Q: The target is a putative bacteriophage protein from Acetobacteraceae, and the binder is a 66-residue minibinder.
Target sequence: MPMLDVSDLLDDPDFCQTIVVTRMQDGTDGRGEATVEKTTFEFHGVVVPITSQELLRLPDAERLSGGISLYSRFNLLAGDGALSADEIIANNKTYTVVSVDDWGAFGAGFSVARCALLALQNED
Starting binder sequence: SKKKKKLLEYLKKFPEFLEENHDNPEFEFYDDGTPEEWIEEFEKIVKDNPAEPFAELLLKILKLIN

Co-folded model of the target and the binder:
């Protein structure tokens, strides 16, 4: 059954916003010491909250409470044992990417990232 | 408002698209409907079309602005 592509929504300024992402990559310097390289990207995406109803169906419900779903054309990284998850800033809040549903074969391609809120509270 | 009207235009694309594949569509949208009526009808679309990735997104946006 054909699916309707309204991905123009992802570029519509009435609905999308600018997202800043930081991607971290572990490495070593010339002395064998651990290093972290940070790369920053900007892209446009549509941000919606993860609802309480949604949380009942997700495996990381406690982690995702207060989180968002981010629809965009940018391929975010949820991370694994070798890669750190991307960190994003949306609406002046910082999130870490927990999972990504990849729709790369649909139309021009997009993804849905579920992102967990990182605490904005500083120590003390 | 302009944003609500624009959102309705996106929402209506689903019934129009689905009518090409159905003689008997199961949902109705009215330009003068309430947000609650729009939500109720669009929830049917999302339920009946789980493979449609933007249907769920549009439903969430509709709930957020109302």
All structures and binding outcomes discussed here are computed predictions, not measurements. How would you characterise the impact of Y10F, in the binder's helix 1, on the bound state?

A: The bound state is predicted to be strongly destabilised, so the parent stays as it was. In the parent, Tyr10 packs on the target's Leu9 and Phe15 and hydrogen-bonds to its Asp12. Phe keeps the ring but lacks the hydroxyl, so the lost bond to Asp12 is the likely cost. The model finds no reliable placement for the mutant.

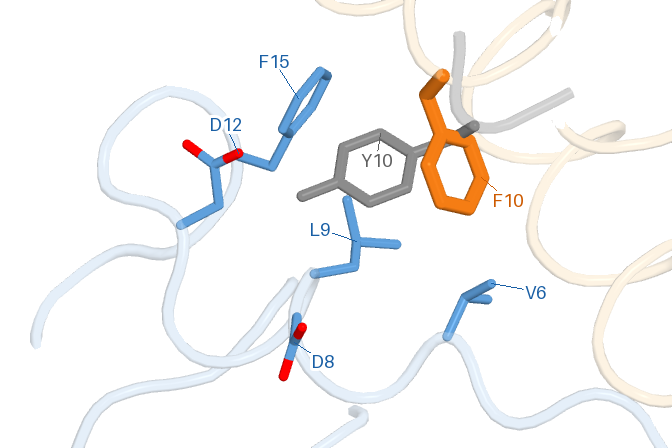
Close-up of Y10F laid onto the parent's pose, with the old side chain gray, the new one orange and target residues, including Leu9, Asp12 and Phe15, blue. Dashes in these pictures mark polar contacts in a single prediction; some don't hold up in repeat predictions, and the text doesn't count them.

Q: Describe the binding consequence of the F14P + L18I + P53D + L64P mutant.

A: Decline, and a large one by prediction; the parent is kept. Phe14, in the loop after helix 1, packs on the target's Leu4. Pro53, at the start of helix 4, sits against Met3, Trp103, Phe106 and Phe110, and Leu64, further along that helix, covers Val48 and Pro49. Leu18 in helix 2 has no steady contact. The mutant has no dependable pose. Asp53 would put a charge among aromatic residues, a plausible problem, but the four mutations cannot be separated.

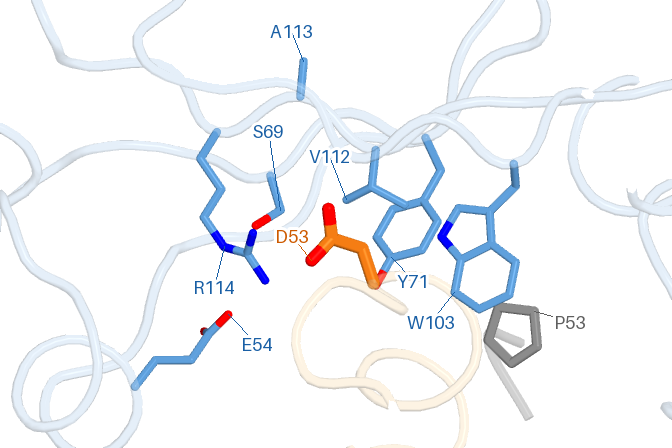
Close-up of P53D laid onto the parent's pose, with target residues including Tyr71 and Trp103.

Q: How does F14Y alone stack up against the parent on binding?

A: Roughly level, by prediction, and the parent keeps Phe14. Tyr14 still packs on the target's Leu4, as Phe14 does. Both side chains are aromatic and similar in size, which probably explains why the swap is tolerated.

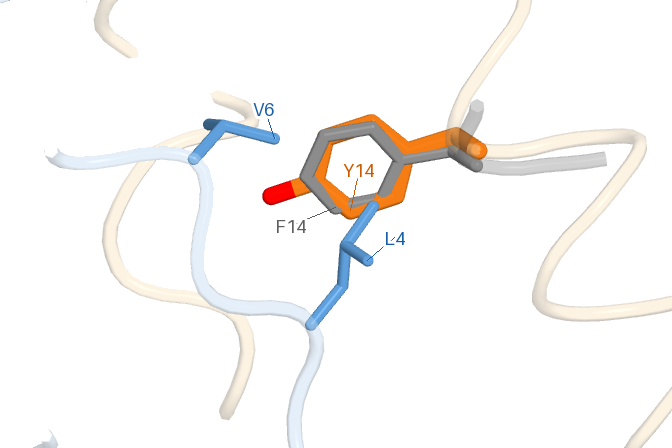
Close-up of F14Y beside the target's Leu4 and Val6.

Q: Is the F54T mutant, changed in helix 4, a poorer binder of the target than the parent?

A: Yes, a poorer binder by prediction, so Phe54 stays. Phe54 packs on the target's Val6, Ser7, Leu10, Phe106 and Phe110. Thr is smaller, more polar and has no ring, so it probably cannot fill the same greasy space. The model gives no trustworthy pose from which to read new contacts.

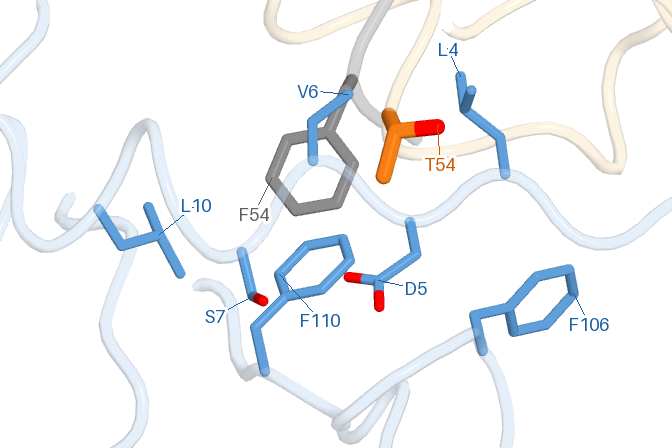
Close-up of F54T, with target residues including Val6, Leu10, Phe106 and Phe110.

Q: Does K6R, in helix 1, enhance binding of the binder to the target?

A: Yes, it is predicted to enhance binding, and Arg6 is carried forward in the new parent. Both Lys6 and Arg6 form salt bridges with the target's Asp12 and Asp14 and pack on Asp14 and Phe15, so the direct contacts do not explain the gain. Nearby, Tyr10 gains packing on Asp8 and Asp12, and Phe14 on Asp5. Against that, Lys3 loses Phe15, while Phe17 and Glu52 both lose Met3.

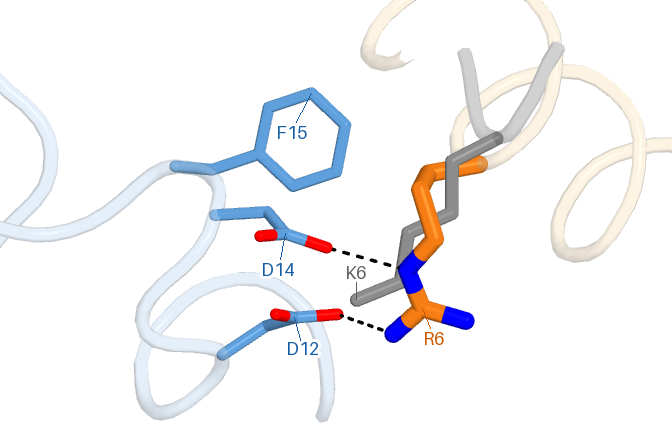
Close-up of K6R beside the target's Asp12, Asp14 and Phe15.

Q: How would you characterise the impact of E52K + P53A + F54M + K60Y on the bound state?

A: The bound state is predicted to be strongly destabilised, and the parent is unchanged. Glu52, in the loop before helix 4, hydrogen-bonds to the backbone of the target's Leu4 and packs on Phe106. Pro53 and Phe54 pack around Phe106 and Phe110, while Lys60 packs on Val48 and pairs with Glu54. No firm pose emerges for the mutant. K60Y removes a positive charge that faces Glu54, which may contribute, but the set does not show which mutation matters most.

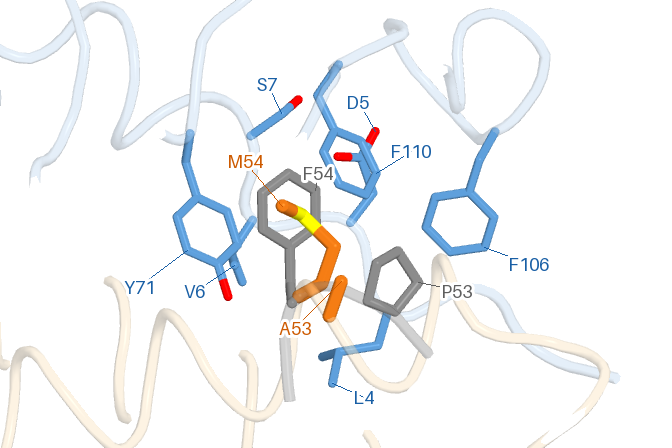
Close-up of P53A and F54M, with target residues including Val6, Phe106 and Phe110.

Q: Describe the binding consequence of the F17W mutant, changed in helix 2.

A: None, by prediction; the parent keeps Phe17. Phe17 packs on the target's Pro2 and Leu4, and Trp17 adds Met3. Glu16 also gains Pro2 and Phe54 gains Leu4, but Glu52 loses its hydrogen bond to the Leu4 backbone. The larger ring's extra packing may be offset by that loss.

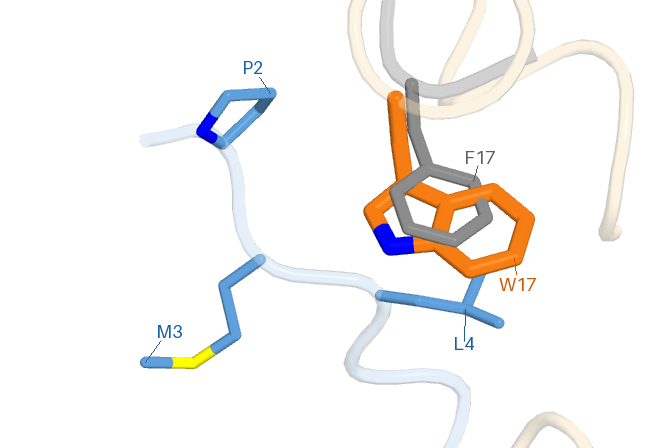
Close-up of F17W beside the target's Pro2, Met3 and Leu4.

Q: How does K3A + F14Y + E20D + A51G stack up against the parent?

A: Behind it, by prediction, so none of the four is kept. Lys3, Glu20 and Ala51 make only marginal contacts in the parent: Lys3 with the target's Asp14 and Phe15, Glu20 with Pro2, and Ala51 with Trp103 and Phe106. Ala3 keeps a little of Phe15, Asp20 loses steady contact, and Gly51 changes little. Tyr14 even gains a hydrogen bond to the Asp5 backbone. Elsewhere, Leu7 loses Phe15 and Leu58 loses Leu4, while Phe17, Asn49 and Glu52 gain packing on Met1 or Met3. K3A removes a positive charge near Asp14, a possible cost, but the contacts do not settle the cause.

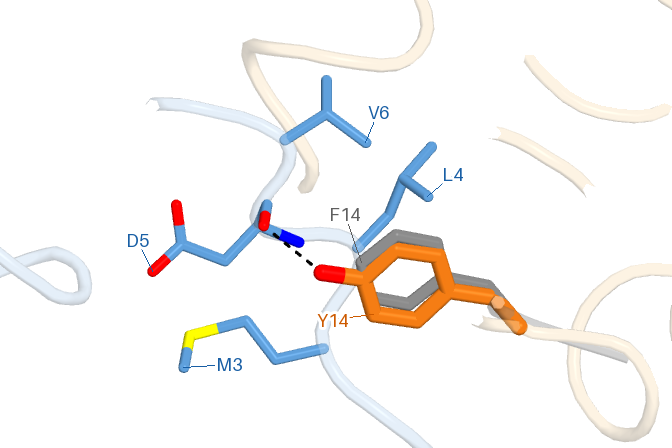
Close-up of F14Y in the four-mutation mutant, with the target's Met3, Leu4, Asp5 and Val6.

Q: Is the E52K mutant, with that mutation alone, a poorer binder of the target than the parent?

A: Yes, a much poorer binder by prediction, and Glu52 stays. Glu52 hydrogen-bonds to the backbone of the target's Leu4 and packs on Phe106; with Lys52 the model finds no convincing pose. The reversed charge is probably unwelcome here. Losing the Leu4 bond may not be the whole story, since F17W also loses it and stays level.

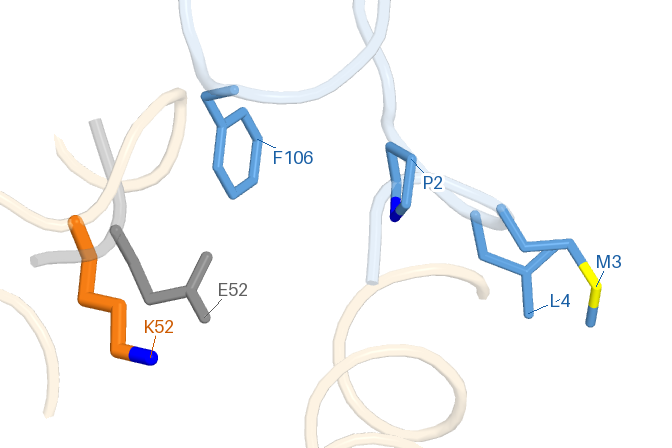
Close-up of E52K, with the target's Pro2, Met3, Leu4 and Phe106.

Q: Does Y10H + F42R + L58I + I61Q enhance binding of the binder to the target?

A: No, it is predicted to reduce binding sharply, and the parent stands. Tyr10 packs on the target's Val6, Asp8, Leu9, Asp12 and Phe15 and hydrogen-bonds to Asp12. In helix 4, Leu58 packs on Leu4 and Val6, and Ile61 on Leu9 and Phe15. Phe42, in helix 3, has no steady contact. The mutant's pose is too uncertain to interpret. Polar Gln61 probably suits Leu9 and Phe15 less well than Ile, though no single mutation can be blamed.

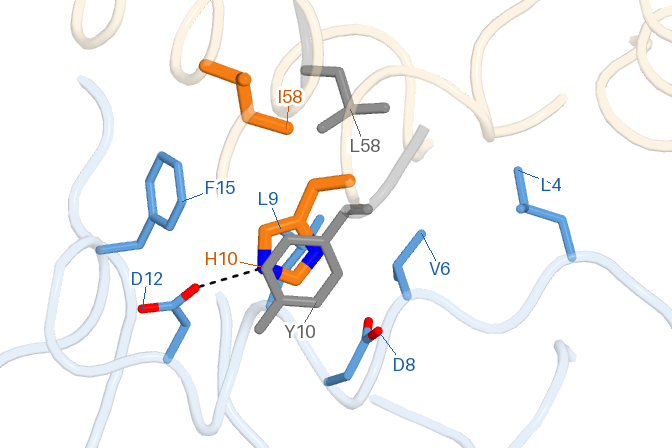
Close-up of Y10H and L58I, with target residues including Leu4, Val6, Leu9 and Asp12.

Q: How would you characterise the impact of K13R + F17W + N21Y + E41I on the bound state?

A: The bound state is predicted to be strongly stabilised, and all four mutations are carried forward with Arg6. Lys13, in helix 1, has no steady contact in the old parent; Arg13 forms a salt bridge with the target's Asp8 and a hydrogen bond to the Asp5 backbone. Trp17 packs on Met1, Pro2 and Leu4 and hydrogen-bonds to the Pro2 backbone. Tyr21 in helix 2 and Ile41 in helix 3 touch nothing steadily, as Asn21 and Glu41 did before them. Elsewhere, Lys3 gains Phe15, Glu16 gains Pro2 and Glu20 gains Met1, while Arg6 loses Asp14, Leu7 loses Phe15 and Leu58 loses Leu4. Arg13's new charge pairing is a plausible contributor, but the gain belongs to the set; F17W alone was level in the earlier parent.

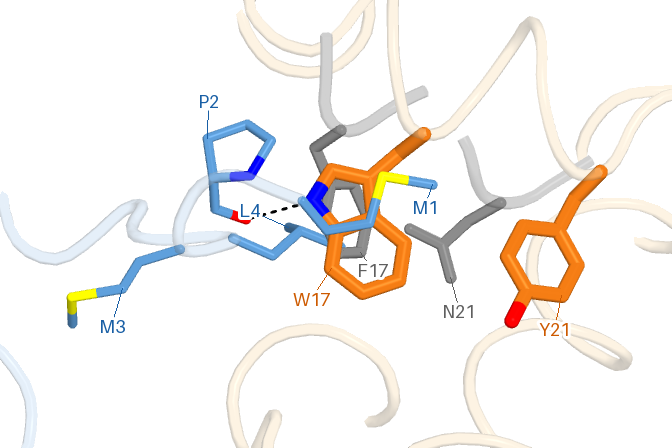
Close-up of F17W and N21Y, with the target's Met1, Pro2, Met3 and Leu4.

Q: Describe the binding consequence of the F54I mutant.

A: Decline, a large one by prediction, so Phe54 remains. Ile54 still packs on the target's Ser7, Phe106 and Phe110 but loses Asp5, Val6 and Leu10. Being greasy is evidently not enough; Ile is smaller and lacks the ring, which probably leaves the site underfilled. Leu64 gains Val48, but Lys3 loses Phe15, Arg13 its bond to the Asp5 backbone, and Glu52 its packing on Phe106.

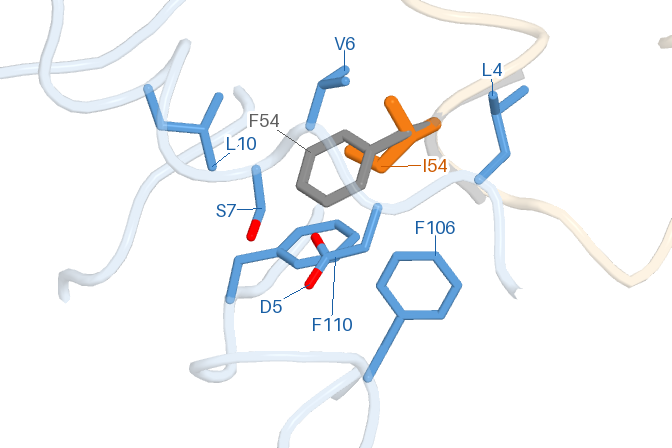
Close-up of F54I, with target residues including Val6, Leu10, Phe106 and Phe110.

Q: How does L58K, in helix 4, stack up against the parent?

A: Far behind it, by prediction; Leu58 is kept. Leu58 packs on the target's Val6. Lys58 brings a charge to a greasy contact, a likely reason for the decline, and the model reaches no reliable pose.

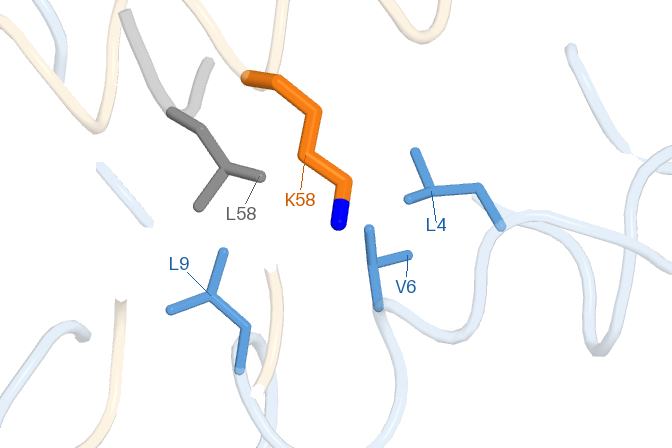
Close-up of L58K beside the target's Leu4, Val6 and Leu9.

Q: Is the A55Q mutant, also changed in helix 4, a poorer binder of the target than the parent?

A: Yes, a much poorer binder by prediction, and Ala55 stays. Ala55 makes only a light contact with the target's Leu4, so little direct packing is at stake. Gln is larger and polar, and there may be no room for it. Without a dependable pose, that remains a guess.

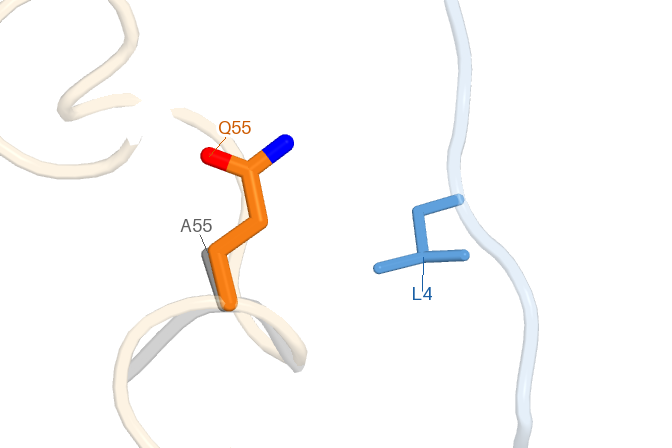
Close-up of A55Q beside the target's Leu4.

Q: Does K2F + R13E + E16K + F42Y enhance binding of the binder to the target?

A: No, it is predicted to reduce binding sharply, and the parent is unchanged. Phe2 loses Lys2's salt bridge with the target's Asp14. Glu13 packs on Leu4 and Val6 but loses Arg13's salt bridge with Asp8 and its bond to the Asp5 backbone. Lys16 loses Glu16's packing on Met1 and Pro2, and Tyr42 loses a faint contact with Leu4. Leu7 gains Phe15, but Phe14 loses Asp5, and Trp17 loses Met1 and its bond to the Pro2 backbone. Removing positive charge opposite acidic residues probably hurts, though the shares are unknown.

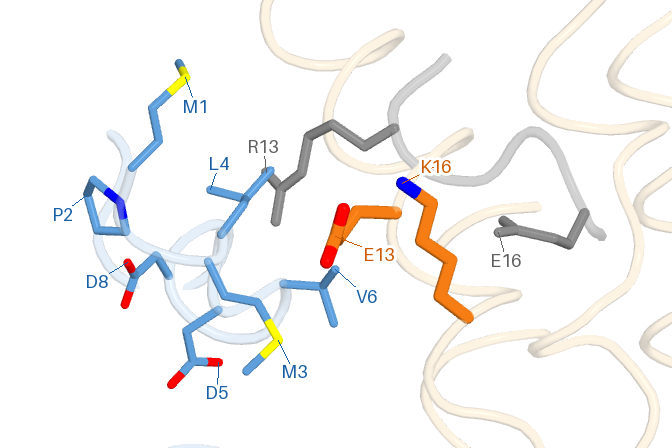
Close-up of R13E and E16K, with target residues including Met1, Pro2, Asp5 and Asp8.

Q: How would you characterise the impact of Y10W + R13Y + L57M + K60Y on the bound state?

A: The bound state is predicted to be strongly destabilised, so the parent holds. Tyr10 and Arg13 bond to the target's Asp12 and to Asp5 and Asp8, respectively. Leu57 packs on Val48 and Tyr71, and Lys60 pairs with Glu54 and hydrogen-bonds to the Pro49 backbone. The mutant has no firm pose. Losing two positive charges that face acidic residues is a likely factor, but the mutations are not separated.

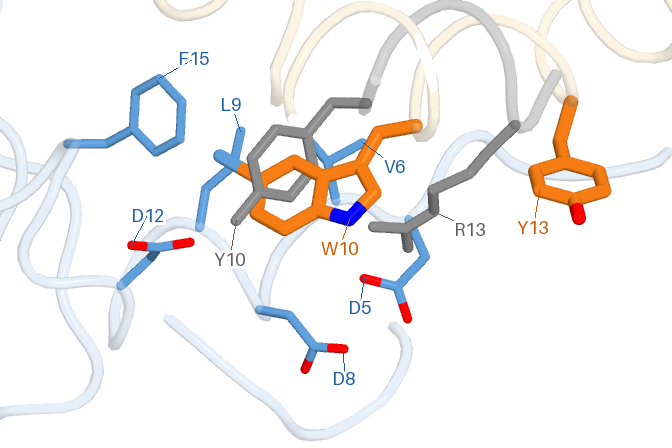
Close-up of Y10W and R13Y, with target residues including Asp5, Asp8, Asp12 and Phe15.

Q: Describe the binding consequence of R6K + R13A + E56G + L64H.

A: Decline, again a large one by prediction, and nothing is carried forward. Lys6 holds the target's Asp12 and Phe15 and regains Asp14. Ala13 loses every steady contact. Gly56 gives up Glu56's salt bridge with the target's Arg57, though Glu56 also sits near the like-charged Glu54. His64 still packs on Pro49. Elsewhere, Lys3 loses Phe15, Tyr10 loses Val6 and Glu52 loses Phe106. The missing charge pairs at 13 and 56 are plausible causes, but neither is isolated.

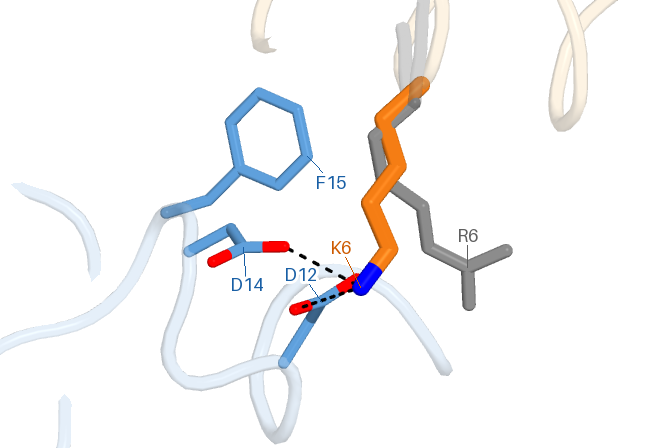
Close-up of R6K beside the target's Asp12, Asp14 and Phe15.

Q: How does L58Y stack up against the parent?

A: Far behind it, by prediction, so Leu58 stays. The contacts do not readily explain this: Tyr58 keeps the target's Val6, adds Leu9 and hydrogen-bonds to the Asp5 backbone. Lys3 and Arg6 also gain contacts with Asp14. However, Arg6 loses Phe15, Tyr10 loses Val6 and Arg13 loses its bond to the Asp5 backbone. Tyr's extra bulk may disturb these neighbours.

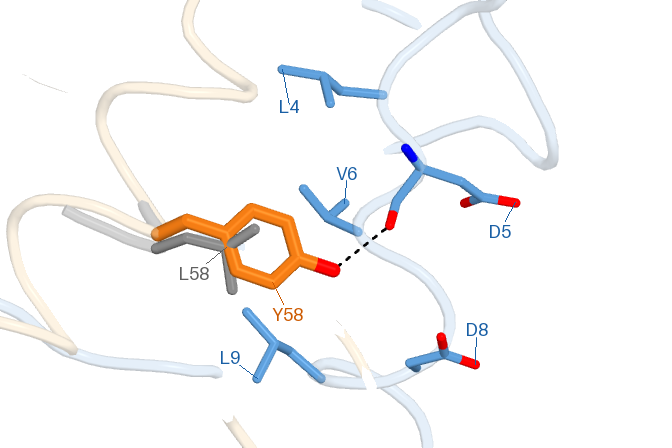
Close-up of L58Y, with target residues including Asp5, Val6 and Leu9.

Q: Is the A51M + E52V + K60Y + I61Y mutant a poorer binder of the target than the parent?

A: Yes, a much poorer binder by prediction, and the parent is retained. Met51 still only grazes the target's Trp103. Val52 packs on Leu4 but loses Glu52's backbone bond there and its packing on Phe106. Tyr60 packs on Val48 and Pro49 but loses Lys60's salt bridge with Glu54 and its bond to the Pro49 backbone. Tyr61 keeps Phe15 and swaps Leu9 for Val46. Lys3 gains Asp14 and Leu7 gains Phe15, while Leu64 loses Pro49. The lost polar and charged partners probably outweigh the new packing, but the set gives no finer answer.

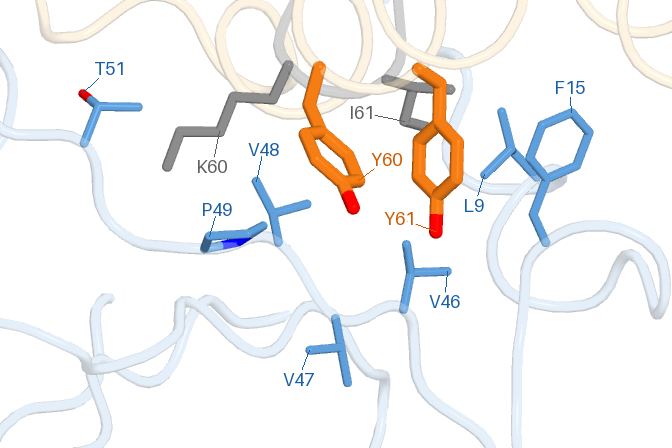
Close-up of K60Y and I61Y, with target residues including Phe15, Val46, Val48 and Pro49.

Q: Which design is the overall best, and how does it compare with the start?

A: It is the parent carrying K6R + K13R + F17W + N21Y + E41I, predicted to bind far better than the starting design.
Final binder sequence: SKKKKRLLEYLKRFPEWLEEYHDNPEFEFYDDGTPEEWIEIFEKIVKDNPAEPFAELLLKILKLIN

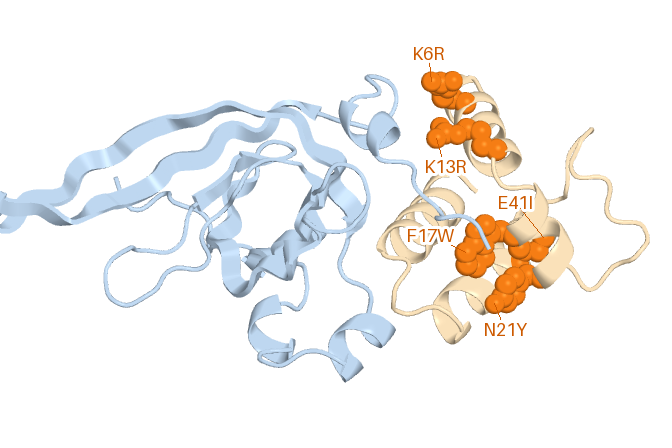
The whole final complex, with the target pale blue, the binder pale orange and the side chains that differ from the start shown as orange spheres.

Q: What does this target want from a binder?

A: The predictions favor a greasy core ringed by well-placed charges. At position 54 they favor Phe, set among the target's Val6, Leu10, Phe106 and Phe110; Thr and Ile each fall short alone. Position 58 favors Leu, since Lys and Tyr each fail alone, and position 55 favors small Ala over Gln. Pro53, Leu57, Ile61 and Leu64 add greasy packing, but their replacements were only tried in groups, so their individual weight is uncertain.

The target's Asp5, Asp8, Asp12 and Asp14 favor polar or positive partners. Tyr10 needs its hydroxyl, judging by Y10F. Arg is preferred to Lys at position 6. Arg13 looks valuable, since it arrives with a large gain and every set that removes it declines, but it is never tested alone. Lys60 opposite the target's Glu54 carries the same doubt. Glu52 is the negative exception: reversing its charge is costly even alone.

Aromatic side chains suit positions 14 and 17 near the target's first residues: Phe and Tyr are level at 14 when swapped alone, as are Phe and Trp at 17. The things to avoid are charge or extra bulk at 58, a larger side chain at 55, a smaller one at 54, and a positive charge at 52. New contacts alone are no guarantee, as L58Y shows.